# Shaping a minibinder against a DUF4878 protein

The target is a bacterial DUF4878 domain-containing protein. Its binding site is mostly helical, mixing nonpolar and charged side chains, with loops contributing the rest.

Target sequence: MNSKFFGIAFLFSQLVFIPSCSQKRVDLNFVSHQCSDAEAVLKDFFKILETYDIRDSDTRNIISSFFESEEDRDLFIAKMTFEIRKKGAFYGNIVEYSILGSKFLPEQNRCDFEVAFVVRKKYPLGDVKIITYLSLFKRTEDGKWFIEKPDYIGDIEKRDERKFPDNIYY

Starting sequence of the 66-residue minibinder: SDFSKIFRFLDDVDLENGRFLIILRVTAEDGERYYLALYQHDGEDRSELIPATENVTIESVIDRFR

A model of the two together, with the target as the first chain:
Amino acid sequence: MNSKFFGIAFLFSQLVFIPSCSQKRVDLNFVSHQCSDAEAVLKDFFKILETYDIRDSDTRNIISSFFESEEDRDLFIAKMTFEIRKKGAFYGNIVEYSILGSKFLPEQNRCDFEVAFVVRKKYPLGDVKIITYLSLFKRTEDGKWFIEKPDYIGDIEKRDERKFPDNIYY
Amino acid sequence: SDFSKIFRFLDDVDLENGRFLIILRVTAEDGERYYLALYQHDGEDRSELIPATENVTIESVIDRFR
């Protein structure tokens, strides 16, 4: 491995090539008190997106502090943009959001969230609801919560992963 | 030594008939660079990894999907 993508696909082999199974979805039936600090960070993030369009380059600088690295940020932007675009919306700022549920994963120091957010279509004018799953993790060094990079971007079949040279990962 | 990849968001492109293209730059462990194109085809999510060789530019990648 290791994986190429296959090194690319390290990211991809775990998530992009499982999306048809939707394996990342977590059954979140309640809100976890152990995730209250992570939830506050997530709320701050979505509050920024009520004003700033995630697709705009200026927004990237504004939201950088929510990510441990620029790579994590850019992957997250790509996922969110893809989800928004798939629904026919052109604007990446949100009208409103709701955190539907959360789960604390103590071994990973991570909180998984189910989030609904609303974006506005350009023409005809209207609102589109998107349900997405995302996680925050707590960095052990300082206890700060960051938005975790997505496990995958869209539903990409396993055979598409094989477009990457195997020797990149192994 | 690490198998880390470097992904950078490059562009979010409008195409004809409501189609779109998202382009990232990917730098593999060996330093090889690629464009990663994300799009939909017939309602299906698709991706394509395109080697960023000397003659491949972001505009040439976009043109492949026009």
């Amino acid at each position: 491995m290791n994986s190429k993508f296959f090194g690319i696909a390290f990211l991809f082999s775990q998530l992009v090539f499982i999306p048809s199974c939707s394996q990342k979805r977590v059954d979140l039936n309640f809100v976890s008190h152990q995730c209250s600090d992570a939830e506050a960070v997530l709320k701050d993030f979505f509050k920024i997106l009520e004003t700033y369009d995630i697709r705009d380059s200026d927004t990237r600088n504004i939201i950088s502090s929510f990510f441990e690295s620029e790579e994590d940020r850019d992957l997250f932007i790509a996922k969110m943009t893809f989800e928004i675009r798939k629904k026919g919306a052109f604007y990446g700022n949100i009208v409103e959001y709701s955190i539907l549920g959360s789960k604390f994963l103590p071994e990973q120091n991570r909180c998984d969230f189910e989030v609904a957010f609303v974006v506005r279509k350009k023409y005809p004018l209207g609102d589109v609801k998107i349900i997405t799953y995302l996680s925050l993790f707590k960095r052990t060094e300082d206890g700060k919560w960051f938005i975790e990079k997505p496990d995958y971007i869209g539903d990409i079949e396993k055979r598409d992963e094989r477009k990457f040279p195997d020797n990149i990962y192994y | 030594s690490d198998f880390s990849k470097i992904f950078r968001f490059l562009d979010d492109v409008d195409l004809e008939n409501g189609r779109f293209l998202i382009i990232l730059r990917v730098t593999a462990e060996d330093g090889e660079r690629y464009y990663l194109a994300l799009y939909q085809h017939d309602g299906e999510d698709r991706s394509e990894l395109i080697p960023a060789t000397e003659n491949v530019t972001i505009e040439s990648v976009i043109d492949r999907f026009r």

Every structure and binding effect described here is computed rather than measured.

The binder meets the site with four strands and a loop near its N-terminus. Much of this surface faces a target helix bearing Ala78, Thr81, Phe82, Arg85 and Lys86. All mutations are in the binder, and each variant is made from and compared with the working design, the best one so far.

## Leu36Phe

What is the predicted effect of Leu36Phe on binding? Strongly negative. The binder's Leu36, on the third strand, only grazes target Phe164, and with phenylalanine there, no reliable bound arrangement emerges. A light contact need not mean spare room: the larger, rigid ring may not fit. The starting sequence remains the working design.

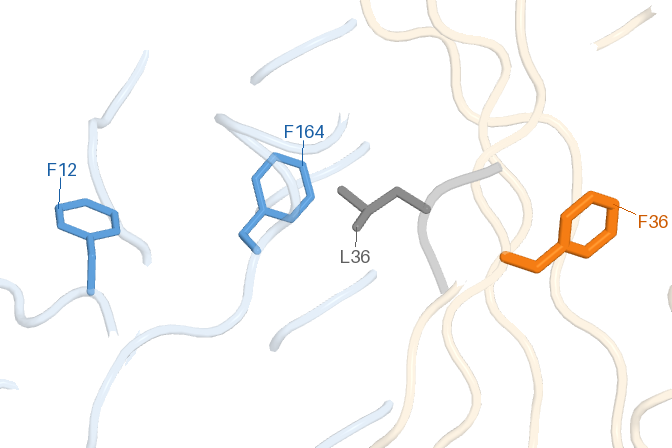
Leu36Phe near target Phe12 and Phe164, with the old side chain gray, the new one orange and target residues blue. Here and below, any dashes link polar atoms that lie close in one sampled model; the text counts only contacts that most of the models share.

## Asp12Glu, Leu24Phe and Glu48Gln

Are Asp12Glu, Leu24Phe and Glu48Gln a help, a hindrance or neither for predicted binding? A major hindrance. In the working design, Asp12 forms salt bridges with target Arg55 and Arg85, Leu24 rests against target Ala78, and Glu48 has no lasting partner on the target. The variant cannot be placed with confidence. A longer acid or a bulkier ring could spoil the fit, but their effects cannot be separated.

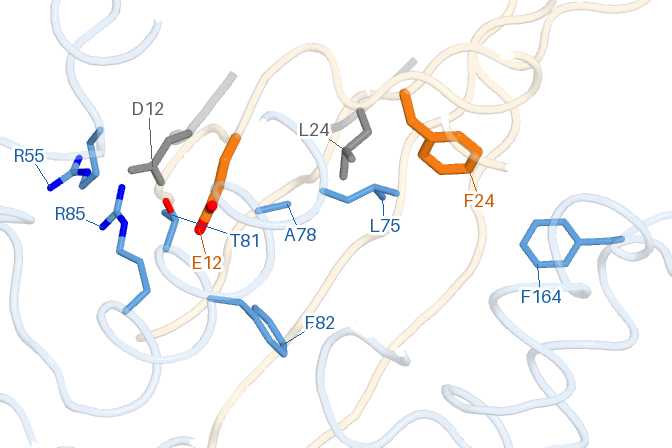
Asp12Glu and Leu24Phe, with target residues including Arg55, Ala78 and Arg85.

## Phe20Tyr, Glu29Pro and Tyr34Phe

Do Phe20Tyr, Glu29Pro and Tyr34Phe reduce predicted affinity? Yes, sharply. The binder's Phe20 lies against target Phe82, Arg85 and Lys86, and its Tyr34 against target Ile168. The mutations add a hydroxyl to the first ring, remove one from the second and put proline in a loop. Any of these might be why no dependable complex forms in the model.

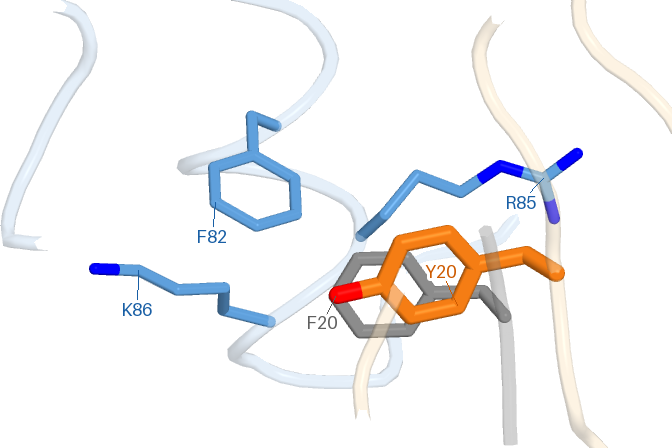
Phe20Tyr beside target Phe82, Arg85 and Lys86.

## Asp12Gly

What effect does Asp12Gly alone have on modelled binding? A strongly negative one. Glycine removes the first-strand side chain that pairs with target Arg55 and Arg85 and touches Thr81, and the binder's placement becomes uncertain. Lost charge pairing is a likely cause, though glycine's flexibility may also loosen the strand.

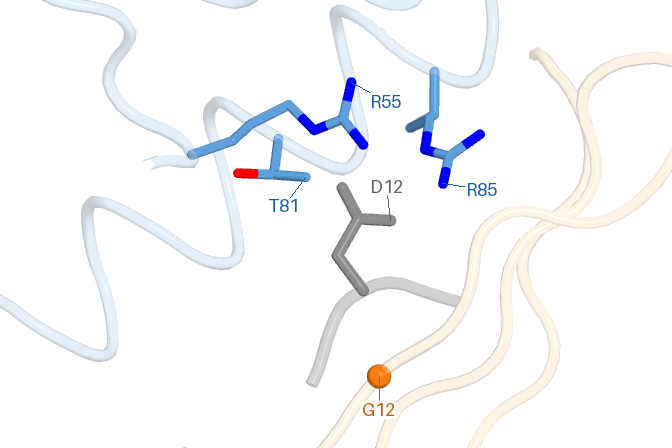
Asp12Gly with target Arg55, Thr81 and Arg85.

## His41Glu

What is the verdict on His41Glu: help, hindrance or neither? A help, by prediction. Neither histidine nor glutamate at this third-strand position keeps contact with the target. Elsewhere, binder Asp45 gains packing against target Ile156, but the contacts offer no direct explanation. His41Glu enters the working design.

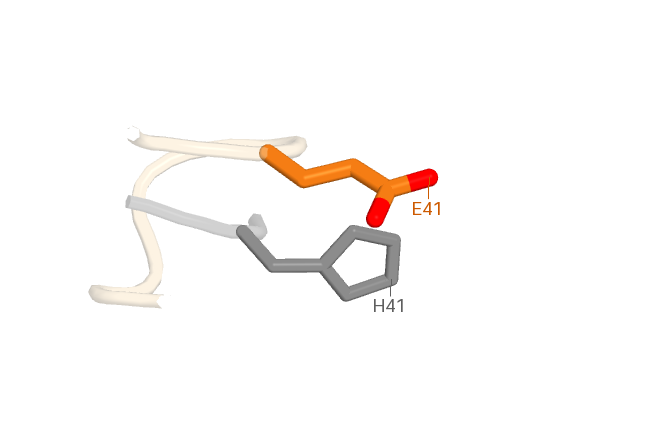
His41Glu, with no target residue near enough to draw.

## Phe7Tyr, Asp12Asn and Asp45Asn

Do Phe7Tyr, Asp12Asn and Asp45Asn lower the computed affinity? Yes, greatly. The binder shifts, although its Tyr7 keeps the old ring's contacts with target Glu71 and Leu75. Asn12 offers a hydrogen bond to target Arg85 in place of the salt bridges, while Asn45 loses the salt bridge to target Lys86 and retains only packing on Phe82. These amides resemble aspartate in size, which suggests that the missing charges matter.

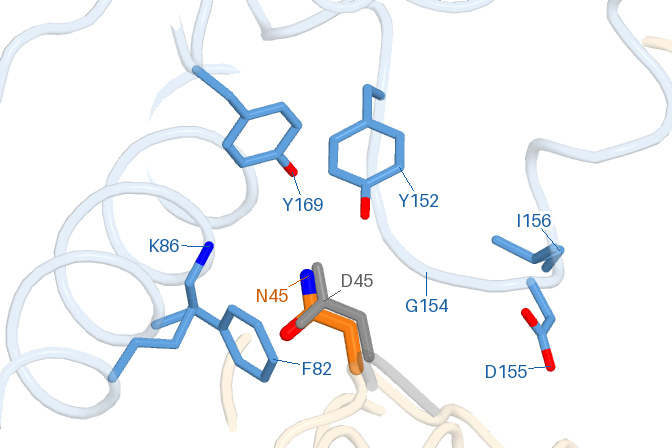
Asp45Asn among target residues including Phe82, Lys86, Asp155 and Ile156.

## Lys5Pro, Ile6Gln and Phe7Gln

What is the predicted effect of Lys5Pro, Ile6Gln and Phe7Gln on binding? Positive. This binder loop gives up Phe7's packing against target Glu71 and Leu75, and none of the new residues holds a steady contact. The binder shifts, bringing its Leu10 onto target Ile77 and Ala78 and its Ile22 onto Ala78.

There are costs: binder Arg8 loses a salt bridge to target Glu70, and binder Phe9 loses its backbone hydrogen bond to target Asp74 and its packing on Ala78. The new strand packing may outweigh these losses, though no single mutation can take the credit. All three are carried forward.

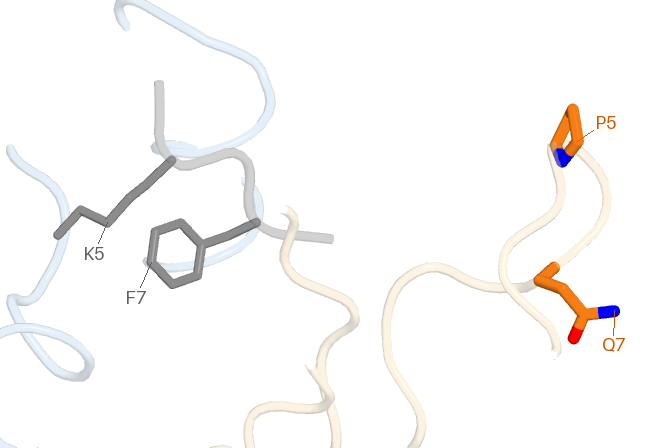
Phe7Gln and Lys5Pro, with no target residue close enough to show.

## Glu48Ala

Is Glu48Ala expected to help binding, hinder it or do neither? Hinder it. The binder's Glu48, on the fourth strand, only brushes target Ile156 and Arg159. Yet with alanine the binder moves, its Ile22 leaving target Ala78, its Tyr34 leaving target Ile168, and its Ser47 losing a backbone hydrogen bond to target Arg159. The glutamate may help orient the binder through longer-range attraction.

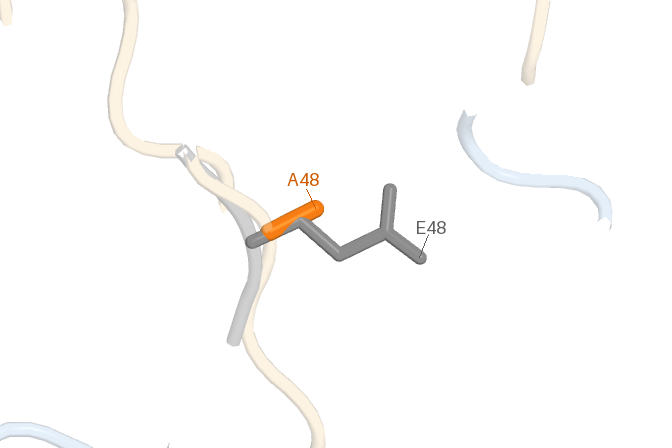
Glu48Ala, with no target residue within drawing distance.

## Val26Ile, Asp30Lys and Asp45Tyr

Do Val26Ile, Asp30Lys and Asp45Tyr weaken predicted binding? Yes, by a wide margin. The binder's Tyr45 lies against target Phe82, Lys86 and Glu157 but cannot replace the salt bridge to Lys86. Its Ile26 loses valine's contact with target Tyr170, and Lys30 stays out of the interface. The binder shifts, and the contacts it gains apparently fail to repay those it loses.

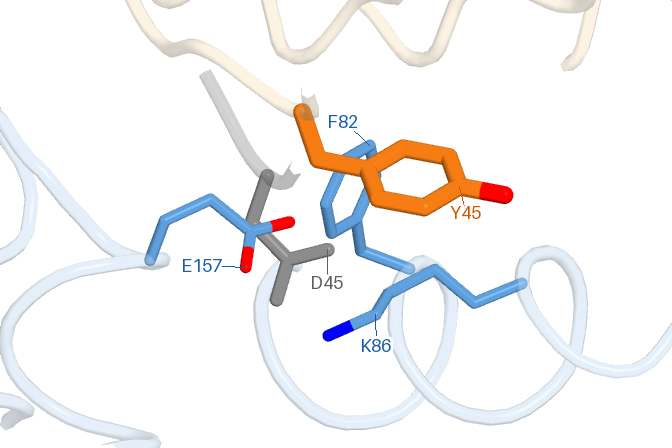
Asp45Tyr with target Phe82, Lys86 and Glu157.

## Ser47Lys

What is the computed effect of Ser47Lys on binding? Severely negative. The binder's small Ser47 sits against target Ile156 and makes a backbone hydrogen bond to Arg159. With lysine, no trustworthy placement is found. A long, positive side chain plausibly crowds this spot and repels the arginine.

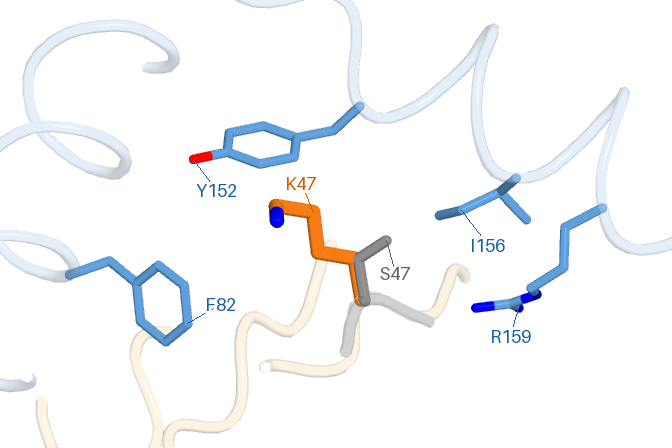
Ser47Lys with target Phe82, Tyr152, Ile156 and Arg159.

## Phe9Val

Would you call Phe9Val a help, a hindrance or neither? A hindrance to predicted binding. From its loop, binder Phe9 spans target Arg60, Asp74 and Ile77, whereas valine no longer reaches Ile77. The binder also shifts and loses other contacts, including that of its Leu36 with target Tyr152. The ring's reach seems to help seat the wider interface.

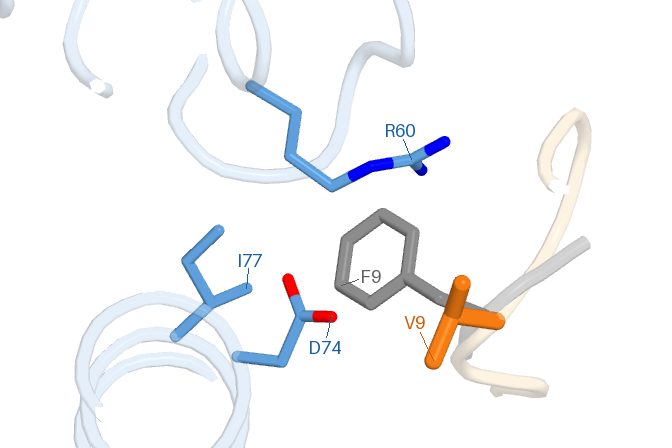
Phe9Val beside target Arg60, Asp74 and Ile77.

## Phe20Met, Glu29Asp and Tyr39Ile

Do Phe20Met, Glu29Asp and Tyr39Ile reduce modelled affinity? Yes, steeply. The binder's Met20 keeps phenylalanine's partners, and position 39 still only skims target Phe82. Its Asp29 gains hydrogen bonds to target Ser69 and Glu71 but sits near the negative charges of Glu71 and Asp72. In the shifted complex, binder Leu10 leaves target Ile77 and Ala78. Repulsion and displaced packing may both contribute.

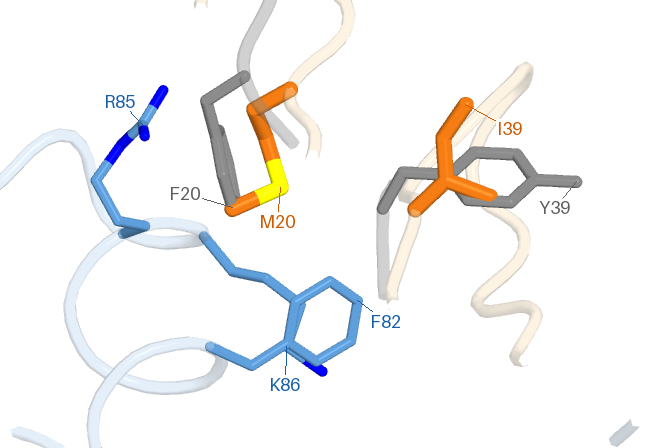
Phe20Met and Tyr39Ile with target Phe82, Arg85 and Lys86.

## Val13Trp, Thr27Asn and Gln40Trp

What verdict describes the predicted effect of Val13Trp, Thr27Asn and Gln40Trp? Negative. The binder's Asn27 gains a hydrogen bond with target Tyr169, backbone to backbone. However, Trp40 loses glutamine's contact with target Phe82, Trp13 touches target Arg85 as lightly as valine does, and binder Ile22 leaves target Ala78. The extra bulk appears to buy little useful packing.

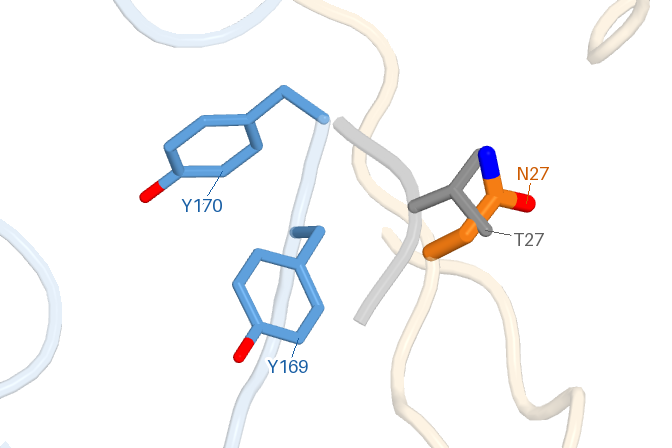
Thr27Asn with target Tyr169 and Tyr170.

## Phe20Tyr, Glu29Lys and Gln40Ser

Do Phe20Tyr, Glu29Lys and Gln40Ser help or hinder computed binding, or neither? They hinder it. The binder's Lys29 settles against target Tyr169, but Tyr20 loses target Lys86, and the short Ser40 holds neither Phe82 nor Lys86. Binder Phe9 also loses its packing. Thinner coverage of the target helix is a reasonable explanation.

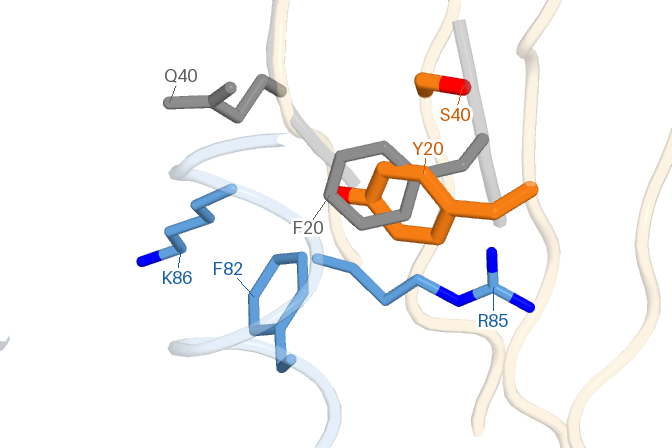
Phe20Tyr and Gln40Ser beside target Phe82, Arg85 and Lys86.

## Glu29Tyr, Leu38Asp and Ser47Thr

Is affinity expected to fall with Glu29Tyr, Leu38Asp and Ser47Thr? Yes, a long way. The working design's Leu38 nestles against target Ala78, Phe82 and Tyr152, and the variant yields no convincing complex. Burying a charge in that nonpolar patch is probably costly, though the ring at binder position 29 or the branch at 47 may share the blame.

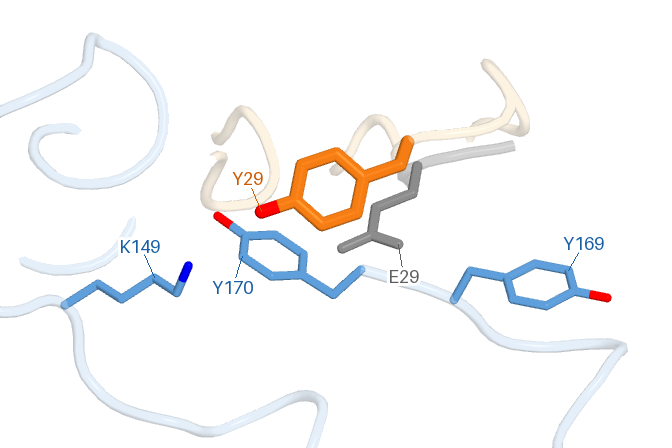
Glu29Tyr with target Lys149, Tyr169 and Tyr170.

## Phe20Asp, Leu36Met and Tyr39Thr

What is the effect of Phe20Asp, Leu36Met and Tyr39Thr on predicted binding? Heavily negative. A short acid replaces the binder ring that covers target Phe82, a more flexible chain replaces the leucine against target Tyr152, and the third strand loses an aromatic residue. The bound position is left unresolved. Lost nonpolar packing is a plausible cause, but no mutation is tested alone.

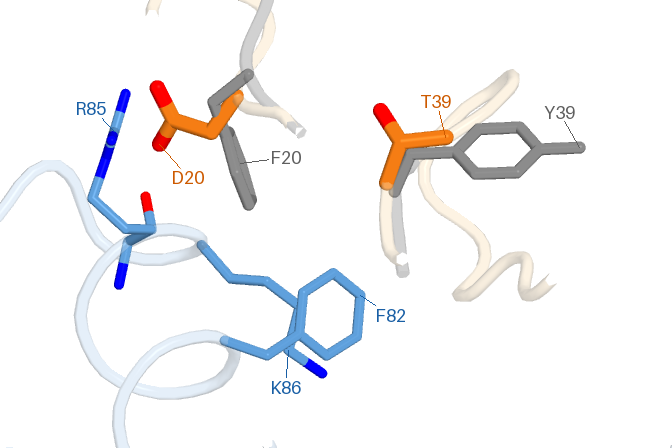
Phe20Asp and Tyr39Thr with target Phe82, Arg85 and Lys86.

## Glu29Gln, Asp45Asn and Leu49Phe

How would you judge Glu29Gln, Asp45Asn and Leu49Phe: help, hindrance or neither? A hindrance, in the model. The binder's Asn45 still touches target Phe82 and Lys86 but lacks the salt bridge. Its Phe49 merely grazes target Tyr152 and Ile153, whereas leucine packs against Ile153, and Gln29 makes no lasting contact. The binder shifts, possibly reflecting both lost charge and poorer fit.

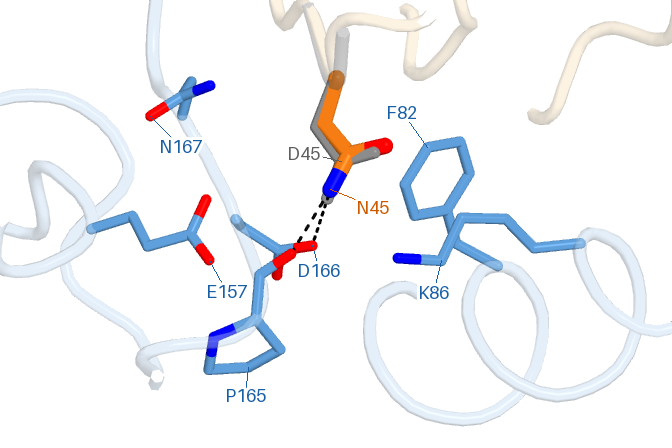
Asp45Asn with target residues including Phe82, Lys86 and Glu157.

## The resulting design and the target's preferences

The best design overall carries Lys5Pro, Ile6Gln, Phe7Gln and His41Glu. It is predicted to bind better than the start, and its interface is modelled with confidence.

Final sequence: SDFSPQQRFLDDVDLENGRFLIILRVTAEDGERYYLALYQEDGEDRSELIPATENVTIESVIDRFR

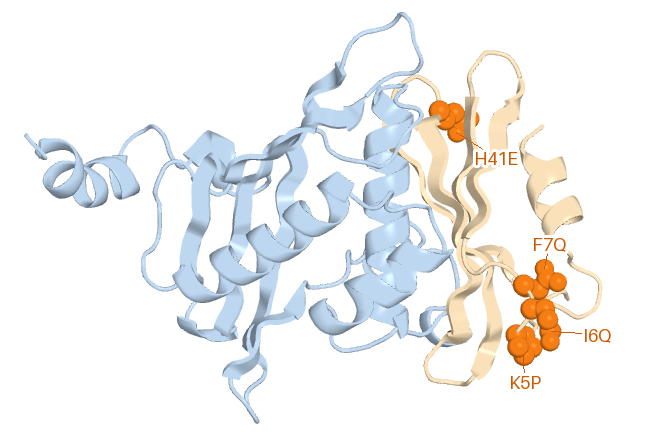
The whole final complex, with the target pale blue, the binder pale orange and side chains that differ from the start as orange spheres.

The predictions favor a nonpolar binder face, made of Leu10, Phe20, Ile22, Leu24 and Leu38, over the target helix around Ala78 and Phe82, with a large ring at binder position 9 reaching target Ile77. Binder Leu36 and Leu49 extend this face to target Tyr152 and Ile153, while Val26 and Tyr34 meet target Tyr170 and Ile168.

They also favor acids opposite the target's positive charges: binder Asp12 for target Arg55 and Arg85, and binder Asp45 for target Lys86, with Gln40 packed against that same lysine. Binder Asp14 pairs with target Arg85 too, but is never varied.

Single mutations give the clearest support for keeping the binder's Phe9, Asp12, Leu36, Ser47 and Glu48, and for glutamate at 41. The accepted mutations all lie at positions that end up without steady target contact. The predictions therefore favor exploring around the interface while avoiding neutralized aspartates, charge in the nonpolar face, a small side chain at position 9, or added bulk at positions 36 and 47.